The starting design is an antibody Fv that sits against a Roadblock/LAMTOR2 domain-containing protein from Pseudomonadota, its heavy chain over a largely nonpolar patch and its light chain along a charged loop. All structures and binding outcomes described here are computed predictions, not measurements.

Target sequence: MATLNEICKGILGDVEGAVGCAVVDLNSGLMLASAHSVPYFSQTYIDAVAAASVEMFRGKNIVAVEKLLASQRGVPVSKSIQEMQMTTAGTFHFMSVIPEKPDALVVLITSRKANLGMGWSALRRALGEIAPLCP

Starting design: VH: QVQLVQSGSEVKKPGASVTVSCKASGYTFTDYLVHWVRQAPGQGLEWIGWILPQNGAINYGQKFEDRVSMTRETSISTAYMELRSLRSDDTAVYYCLTQSIYTSSYFLYWGQGTLVTVSS VL: DIQMTQSPSTLSASVGDRVTITCRASQTVKSWLAWYQQKPGKAPNILIYKASNLYNGVPARFSGGGSGTEFTLTISGLQPDDFATYYCQQNYSRPWTFGQGTKVEIK

Predicted starting complex, target first:
């Protein structure tokens, strides 16, 4: 059976241009797993990306917006952001909550030369393997 | 083979604190979350939280967040749960249990339980 | 928080009977549901994980079914060792929550 770290490493192998992959627990901020393919992808960098991702998906500003939407709609709105695509000058970031385990987030980081469709396809295919290994 | 051995029963007064220990053997302590769950007499089970011994990361249930602290000492493969400001409705059997962070549900082991009684 | 409700609270049955316990979730837990057996004075033991998977060493007379918000535990051919209290538990979303329990009694 594959570990979370082995699954992350597999994603890197499936996507040309992949530089890093991580699984993050959105409740605790815990890095459940990570893998990388470049020497500059330090643990400090991965931790910073994880913290930023938690803020992007579940931070107080997002919660405030969700509360306003809940008030307007008359139904609860929480944990609403499911996916995020971010492009920097040098990288693509593919970020998805795991639908089967909504407190877990998968992050894939690639160079700008990566195929966006292939990146999303590889990440989405891995969600089923990752879900049972998350708390 | 795999064992979780908890500290003995405790009797406490309201307002006091209690710490329950959970010593693990027969597996790699740092590879598994340690969960804490309690069961009041004649009642169901209630999840309190977990700790990852590898790095000390914690996740508490909101009900307990202000009163619970979970720690560990990896050199002796022991997890600890402290519950503060005890009330009579904290009387329960407290269990530690494990969950792998690397593979899905290979095993889930429970400690024998620790009865904590809170009475005047 | 996701509420888990079991029915019945108590069930009387004879050795050899087929019994079914139901667990309902207040919102979907997909298939992330476990069943536990607990005997008096003992810690719970896992029976079923991910709704329908039998844990290693659990007798084949136990089976689990369902998904989403409706789940069942079935014991086919009840044995004397099966008189116990049974709990469902969701591990889909924190906080993890348990059903209130179903006591299976001899009669």
């Amino acid at each position: 059976m594959a570990t979370l770290n082995e699954i992350c490493k597999g994603i890197l192998g499936d996507v040309e241009g992949a530089v890093g992959c991580a699984v993050v627990d959105l409740n605790s901020g815990l890095m459940l797993a990570s893998a990388h393919s470049v020497p500059y992808f330090s643990q400090t960098y991965i931790d910073a990306v994880a913290a930023a991702s938690v803020e992007m998906f579940r931070g107080k500003n997002i919660v405030a917006v969700e509360k306003l939407l809940a008030s307007q709609r008359g139904v609860p709105v929480s944990k609403s952001i499911q996916e995020m695509q971010m492009t920097t000058a040098g990288t693509f970031h593919f970020m998805s909550v795991i639908p089967e385990k909504p407190d877990a987030l998968v992050v894939l980081i690639t160079s700008r030369k990566a195929n966006l469709g292939m990146g999303w396809s590889a990440l989405r295919r891995a969600l089923g393997e990752i879900a049972p290994l998350c708390p | 083979q795999v064992q979780l051995v908890q500290s003995g029963s405790e009797v406490k007064k309201p307002g006091a604190s209690v710490t329950v220990s959970c010593k693990a053997s027969g597996y790699t302590f740092t590879d598994y979350l340690v969960h804490w769950v309690r069961q009041a007499p004649g009642q169901g089970l209630e999840w309190i939280g977990w700790i990852l011994p590898q790095n000390g990361a914690i996740n508490y249930g909101q009900k307990f967040e202000d009163r619970v602290s979970m720690t560990r000492e990896t050199s002796i493969s022991t997890a600890y749960m402290e519950l503060r400001s005890l009330r009579s409705d904290d009387t329960a059997v407290y269990y530690c249990l494990t969950q792998s962070i690397y593979t899905s549900s290979y095993f889930l082991y429970w400690g024998q339980g620790t009865l904590v009684t809170v009475s005047s | 928080d996701i509420q888990m409700t079991q029915s019945p609270s108590t069930l009387s049955a004879s050795v050899g009977d087929r019994v079914t316990i139901t667990c309902r979730a207040s919102q979907t837990v997909k298939s992330w549901l476990a069943w536990y057996q607990q005997k008096p004075g003992k810690a719970p033991n896992i029976l079923i994980y991910k709704a329908s998977n039998l844990y290693n060493g659990v007798p084949a007379r136990f089976s689990g079914g369902g998904s989403g918000t409706e789940f069942t535990l079935t014991i086919s051919g009840l044995q004397p060792d099966d008189f116990a209290t049974y709990y469902c538990q969701q591990n889909y979303s924190r906080p993890w929550t348990f059903g209130q329990g179903t006591k299976v009694e001899i009669k």

Numbering is sequential along each chain. Binder residues are marked heavy or light, and unmarked residues belong to the target. At the outset, heavy W50, heavy L52 and heavy A57 of CDR-H2 gather around target L30, while heavy L33 and light W96 meet the terminal P135 and heavy Y102 rests on T3. Light K30, light W32, light N91 and light Y92 engage the loop from P99 to P102, and light R94 forms salt bridges with D25 and D103. Each design is made from, and compared with, the best so far, called the template.

The combination of heavy L33F, heavy L52I and light N91E is expected to lower affinity sharply. No reliable pose emerges, so the cause is uncertain. The leucines replaced lie against P135 and L30, where a larger or differently branched side chain may fit poorly, and light N91 is hydrogen-bonded to K101 through its backbone.

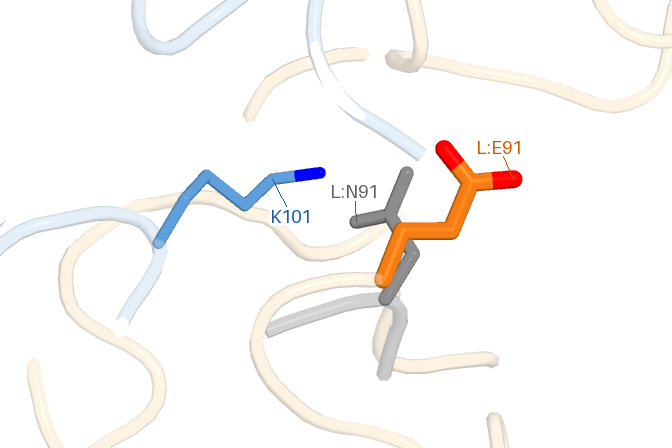
Light N91E is laid onto the template's pose beside target K101, with the old side chain gray, the new one orange and the target blue. Only one of the repeated predictions is pictured each time, with dashes for its possible hydrogen bonds; some don't hold up in repeat predictions, and the text doesn't count them.

With heavy Y106R and light Y92I, predicted binding weakens. Heavy Y106 has no lasting contact in the template, whereas light Y92 lies against E100 and P102 and hydrogen-bonds to the P99 backbone. Losing that ring is a plausible cost, although the variant cannot be placed with confidence.

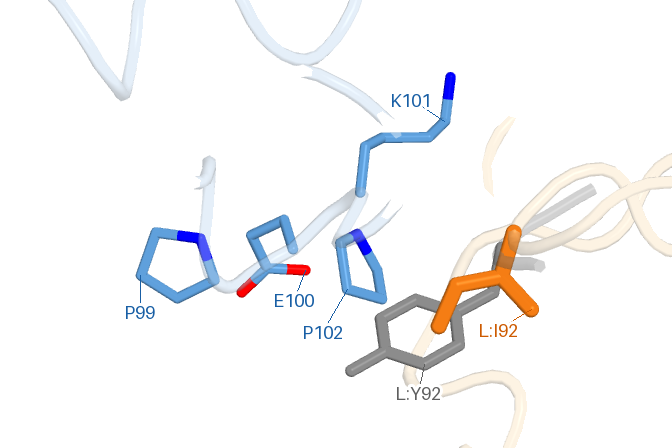
Light Y92I is shown with target P99 to P102.

Consider light K30N, light Y92R and light R94F. Relative to the template, modelled affinity is greatly lowered. The changes remove the side chains that form salt bridges with E100, D25 and D103, along with the ring against P102. No dependable pose remains to show which loss matters most.

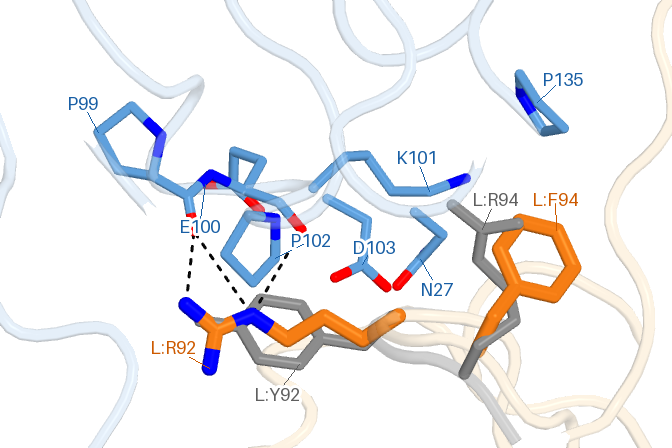
Light R94F and light Y92R are shown with target N27, P99 to D103, and P135.

The computed outcome of heavy A57G, heavy S100G and heavy Y102S is a more stable complex, and this design becomes the template. Heavy G57 only grazes L30, heavy G100 brushes L133, and heavy S102 meets M1 where the tyrosine met T3. Elsewhere, heavy W50 and light R94 gain contact with P135 and heavy L52 with L32, while E100 loses its salt bridge to light K30 and a hydrogen bond to light W32. The smaller residues may together let the Fv settle more closely onto the nonpolar patch.

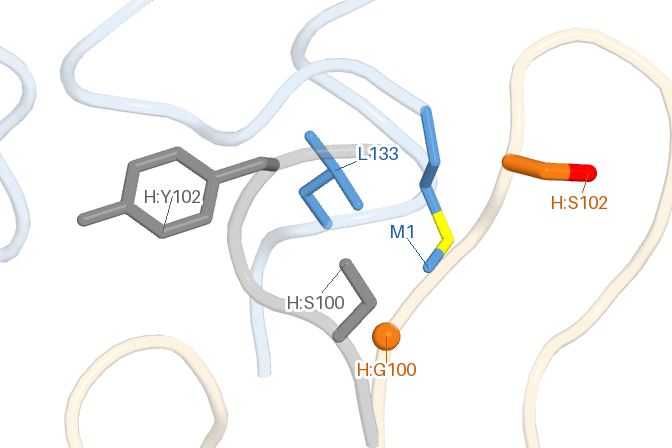
Heavy Y102S and heavy S100G are shown with target M1 and L133, the old binder laid onto the new pose.

In silico, the affinity of the variant carrying heavy Y32W, heavy G57M and light Y92R declines relative to the template. Each new side chain nonetheless adds contacts: the tryptophan with M1, T3 and L133, the methionine with L30 to L32, and the arginine with the backbone of P99 and E100. However, heavy W50 leaves L30 and heavy N59 leaves S28, suggesting that the added bulk displaces more useful packing.

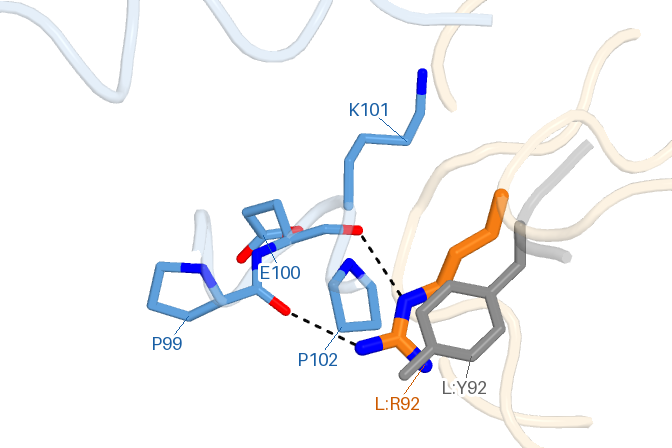
Light Y92R is shown with target P99 to P102.

Heavy S104A is expected to leave affinity essentially intact. The serine has no persistent contact and the alanine only skims P132. Light W96 gains contact with P135 to no evident benefit, and the change is not kept.

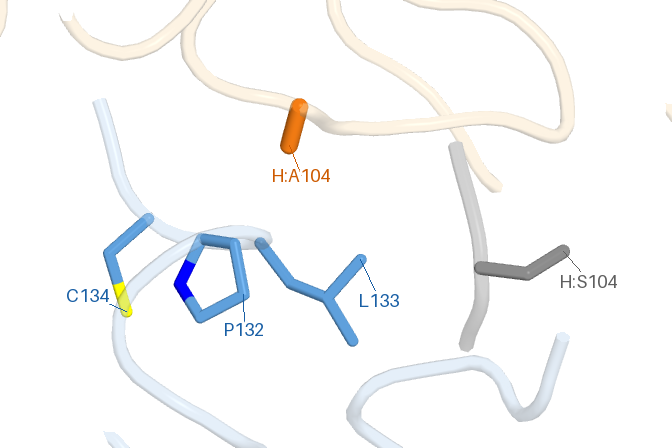
Heavy S104A is shown with target P132 to C134, the old binder laid onto the new pose.

With heavy W50E, predicted binding weakens severely. In the template the indole spans L30 and P135, and without it no convincing pose is found. Glutamate offers far less nonpolar surface and would bring a charge against a leucine and a proline. Because the change is made alone, the loss can be assigned to this position.

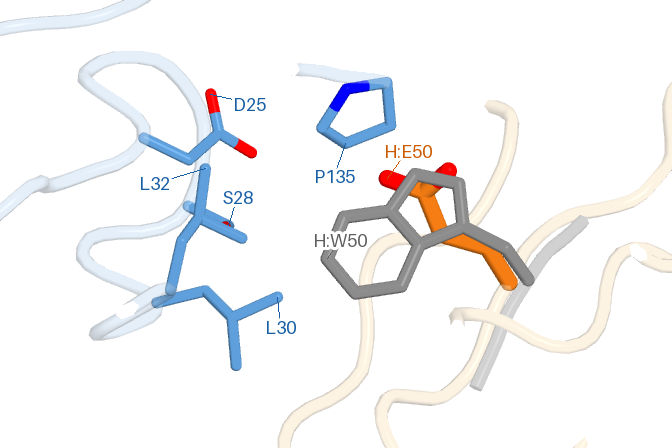
Heavy W50E is shown with target D25, S28, L30, L32 and P135.

Consider heavy L52F, heavy G57Y and light K30S. Computed affinity falls far below that of the template, where heavy L52 fits against L30 and L32, heavy G57 just reaches L30, and light K30 lightly touches P99 and E100. Two new rings may crowd the target strand, but the variant's pose is too uncertain to confirm this.

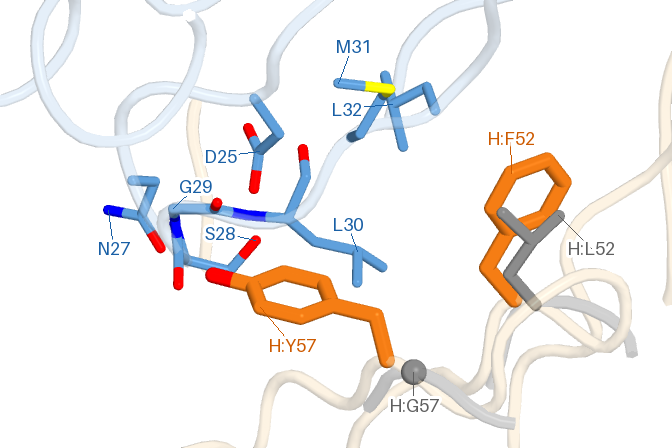
Heavy L52F and heavy G57Y are laid onto the template's pose near target D25 and N27 to L32.

Heavy I58E is predicted to stabilize the complex, and it enters the template. Both side chains make only glancing contact with S28 and L30, so local contacts do not explain the gain. The effect may be indirect, since heavy Q99 now hydrogen-bonds to the P132 backbone and light W96 rests on P135.

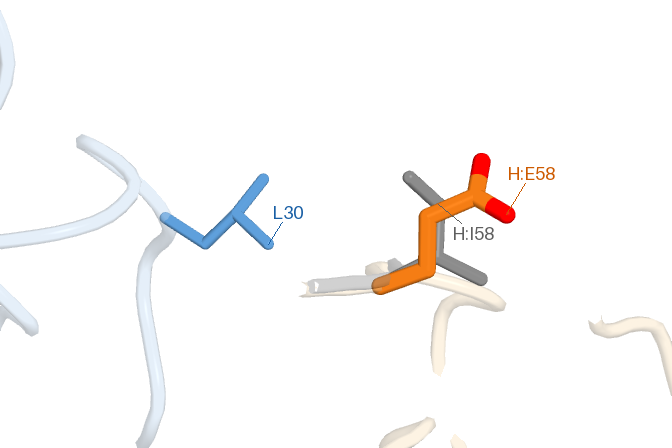
Heavy I58E is shown with target L30.

In silico, affinity improves over the template with heavy N55S, heavy F107L and light N91S, and all three are carried forward. Light S91 makes a backbone hydrogen bond to K101, which the asparagine by now scarcely touches, and light K30 regains its salt bridge with E100. Heavy position 107 has no regular contact before or after. Heavy S55 gives up the asparagine's hydrogen bond to the M31 backbone, and those from heavy Q54 to the L32 backbone and heavy N59 to N27 also disappear. Better seating of the light chain may outweigh these losses.

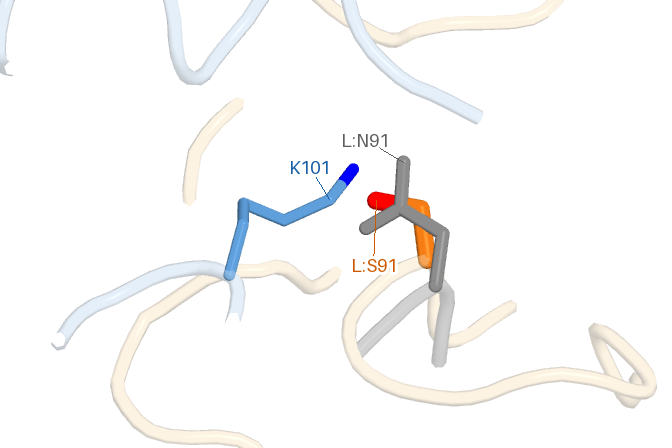
Light N91S is shown with target K101.

Light K30S together with light S91D is expected to lower affinity. Light S30 loses the lysine's salt bridge with E100 and its hydrogen bond to the P99 backbone, while light D91 exchanges the backbone hydrogen bond to K101 for a salt bridge. The new ion pair apparently does not repay what is lost, perhaps because a carboxylate is costly to withdraw from water.

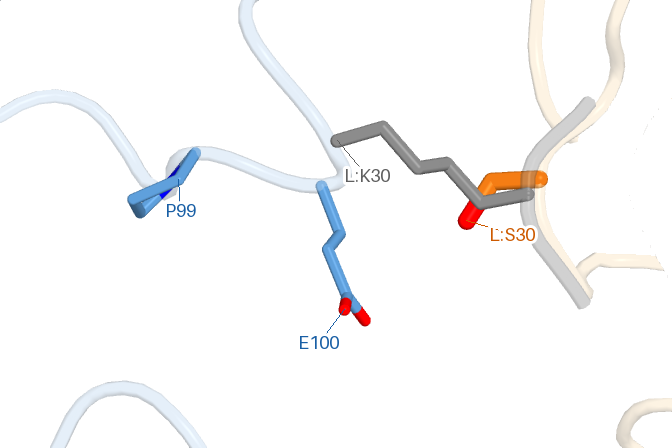
Light K30S is shown with target P99 and E100.

With heavy I101V and light R94M, modelled binding improves, giving a new template. Heavy position 101 makes no sustained contact in either form. Light M94 stays against P135 but lacks the arginine's contact with N27 and its salt bridges with D25 and D103. The light K30 salt bridge and the contact of light W96 with P135 also go. These losses do not account for the gain, though methionine may cover P135 without the cost of partly burying a charge.

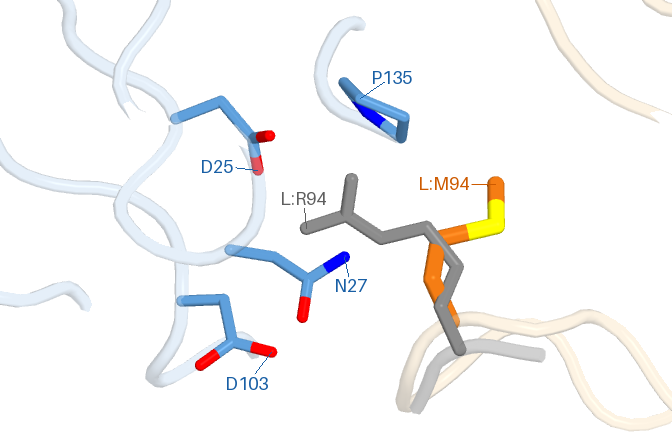
Light R94M is shown with target D25, N27, D103 and P135.

Consider light S93Y. Predicted affinity is neither raised nor lowered appreciably, and the template stands. The serine only brushes K79 and D103, whereas the tyrosine lies against P102 and D103, and light K30 again pairs with E100. Extra contact here seems to bring little.

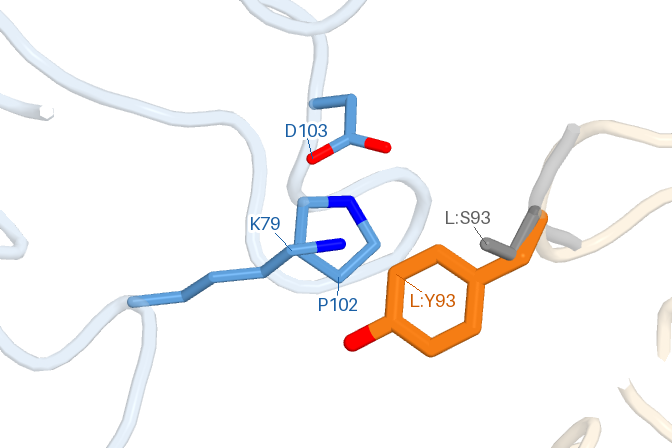
Light S93Y is shown with target K79, P102 and D103.

The computed outcome of heavy E58K and heavy Q99R is a strongly destabilized complex. Heavy K58, like the glutamate, hardly meets the target. Heavy Q99 hydrogen-bonds to the backbone of both P132 and C134, whereas the arginine keeps only the P132 bond and brings its positive charge close to K101. Repulsion is a likely cause, although the charge reversal at heavy position 58 may contribute.

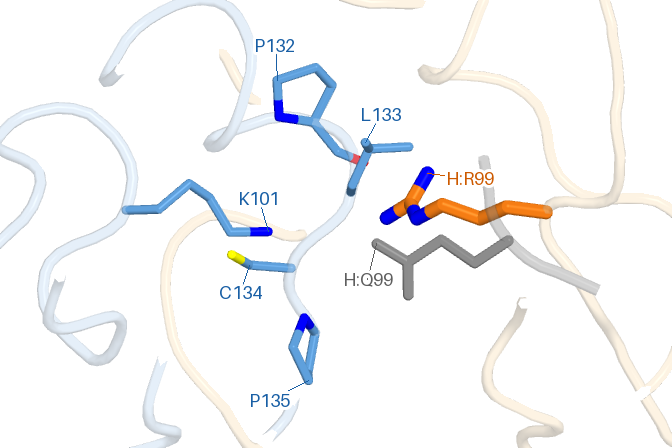
Heavy Q99R is shown with target K101 and P132 to P135.

In silico, the variant with heavy G57A and light M94R declines in affinity relative to the template and is not kept. Both changes restore starting residues and familiar contacts: the alanine with L30, and the arginine with D25, N27 and D103 in addition to P135. The contacts alone do not explain the decline, but it agrees with the earlier gains made with the opposite changes.

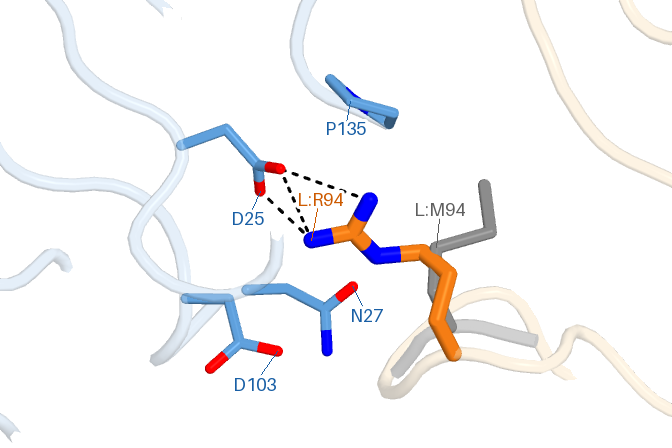
Light M94R is shown with target D25, N27, D103 and P135.

The best design overall carries heavy N55S, A57G, I58E, S100G, I101V, Y102S and F107L, together with light N91S and R94M. It is predicted to bind far better than the starting design, and its interface is modelled with confidence.

Final design: VH: QVQLVQSGSEVKKPGASVTVSCKASGYTFTDYLVHWVRQAPGQGLEWIGWILPQSGGENYGQKFEDRVSMTRETSISTAYMELRSLRSDDTAVYYCLTQGVSTSSYLLYWGQGTLVTVSS VL: DIQMTQSPSTLSASVGDRVTITCRASQTVKSWLAWYQQKPGKAPNILIYKASNLYNGVPARFSGGGSGTEFTLTISGLQPDDFATYYCQQSYSMPWTFGQGTKVEIK

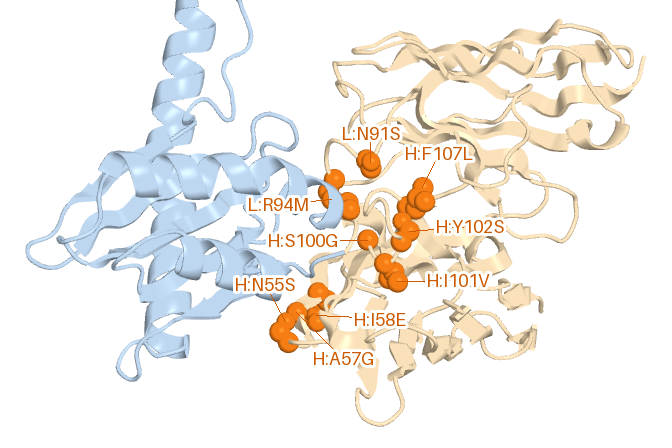
The final complex is shown with the target pale blue, the binder pale orange and the side chains that differ from the start as orange spheres.

Against this target, the predictions favor nonpolar cover for L30, L32 and P135. Tryptophan at heavy position 50 has the most direct support, and it is accompanied by leucines at heavy positions 33 and 52 and methionine at light position 94. Along the charged loop they favor aromatic rings, with light W32 against E100, K101, A131 and P132 and light Y92 against E100 and P102. Hydrogen bonds complete the fit: a neutral glutamine at heavy position 99 reaches the backbone of P132 and C134, light K30 reaches that of P99, and the backbone of a small serine at light position 91 meets K101. Small residues at heavy positions 57, 100 and 102 also appear favorable as a group, and glutamate helps at heavy position 58 despite little direct contact.

The predictions argue most clearly against replacing heavy W50 with an acid. On the weaker evidence of combined changes, they also disfavor added bulk at heavy positions 52 and 57, positive charge near K101 at heavy position 99, acids at light position 91 and loss of the ring at light position 92. They give no reason to add salt bridges or contacts for their own sake.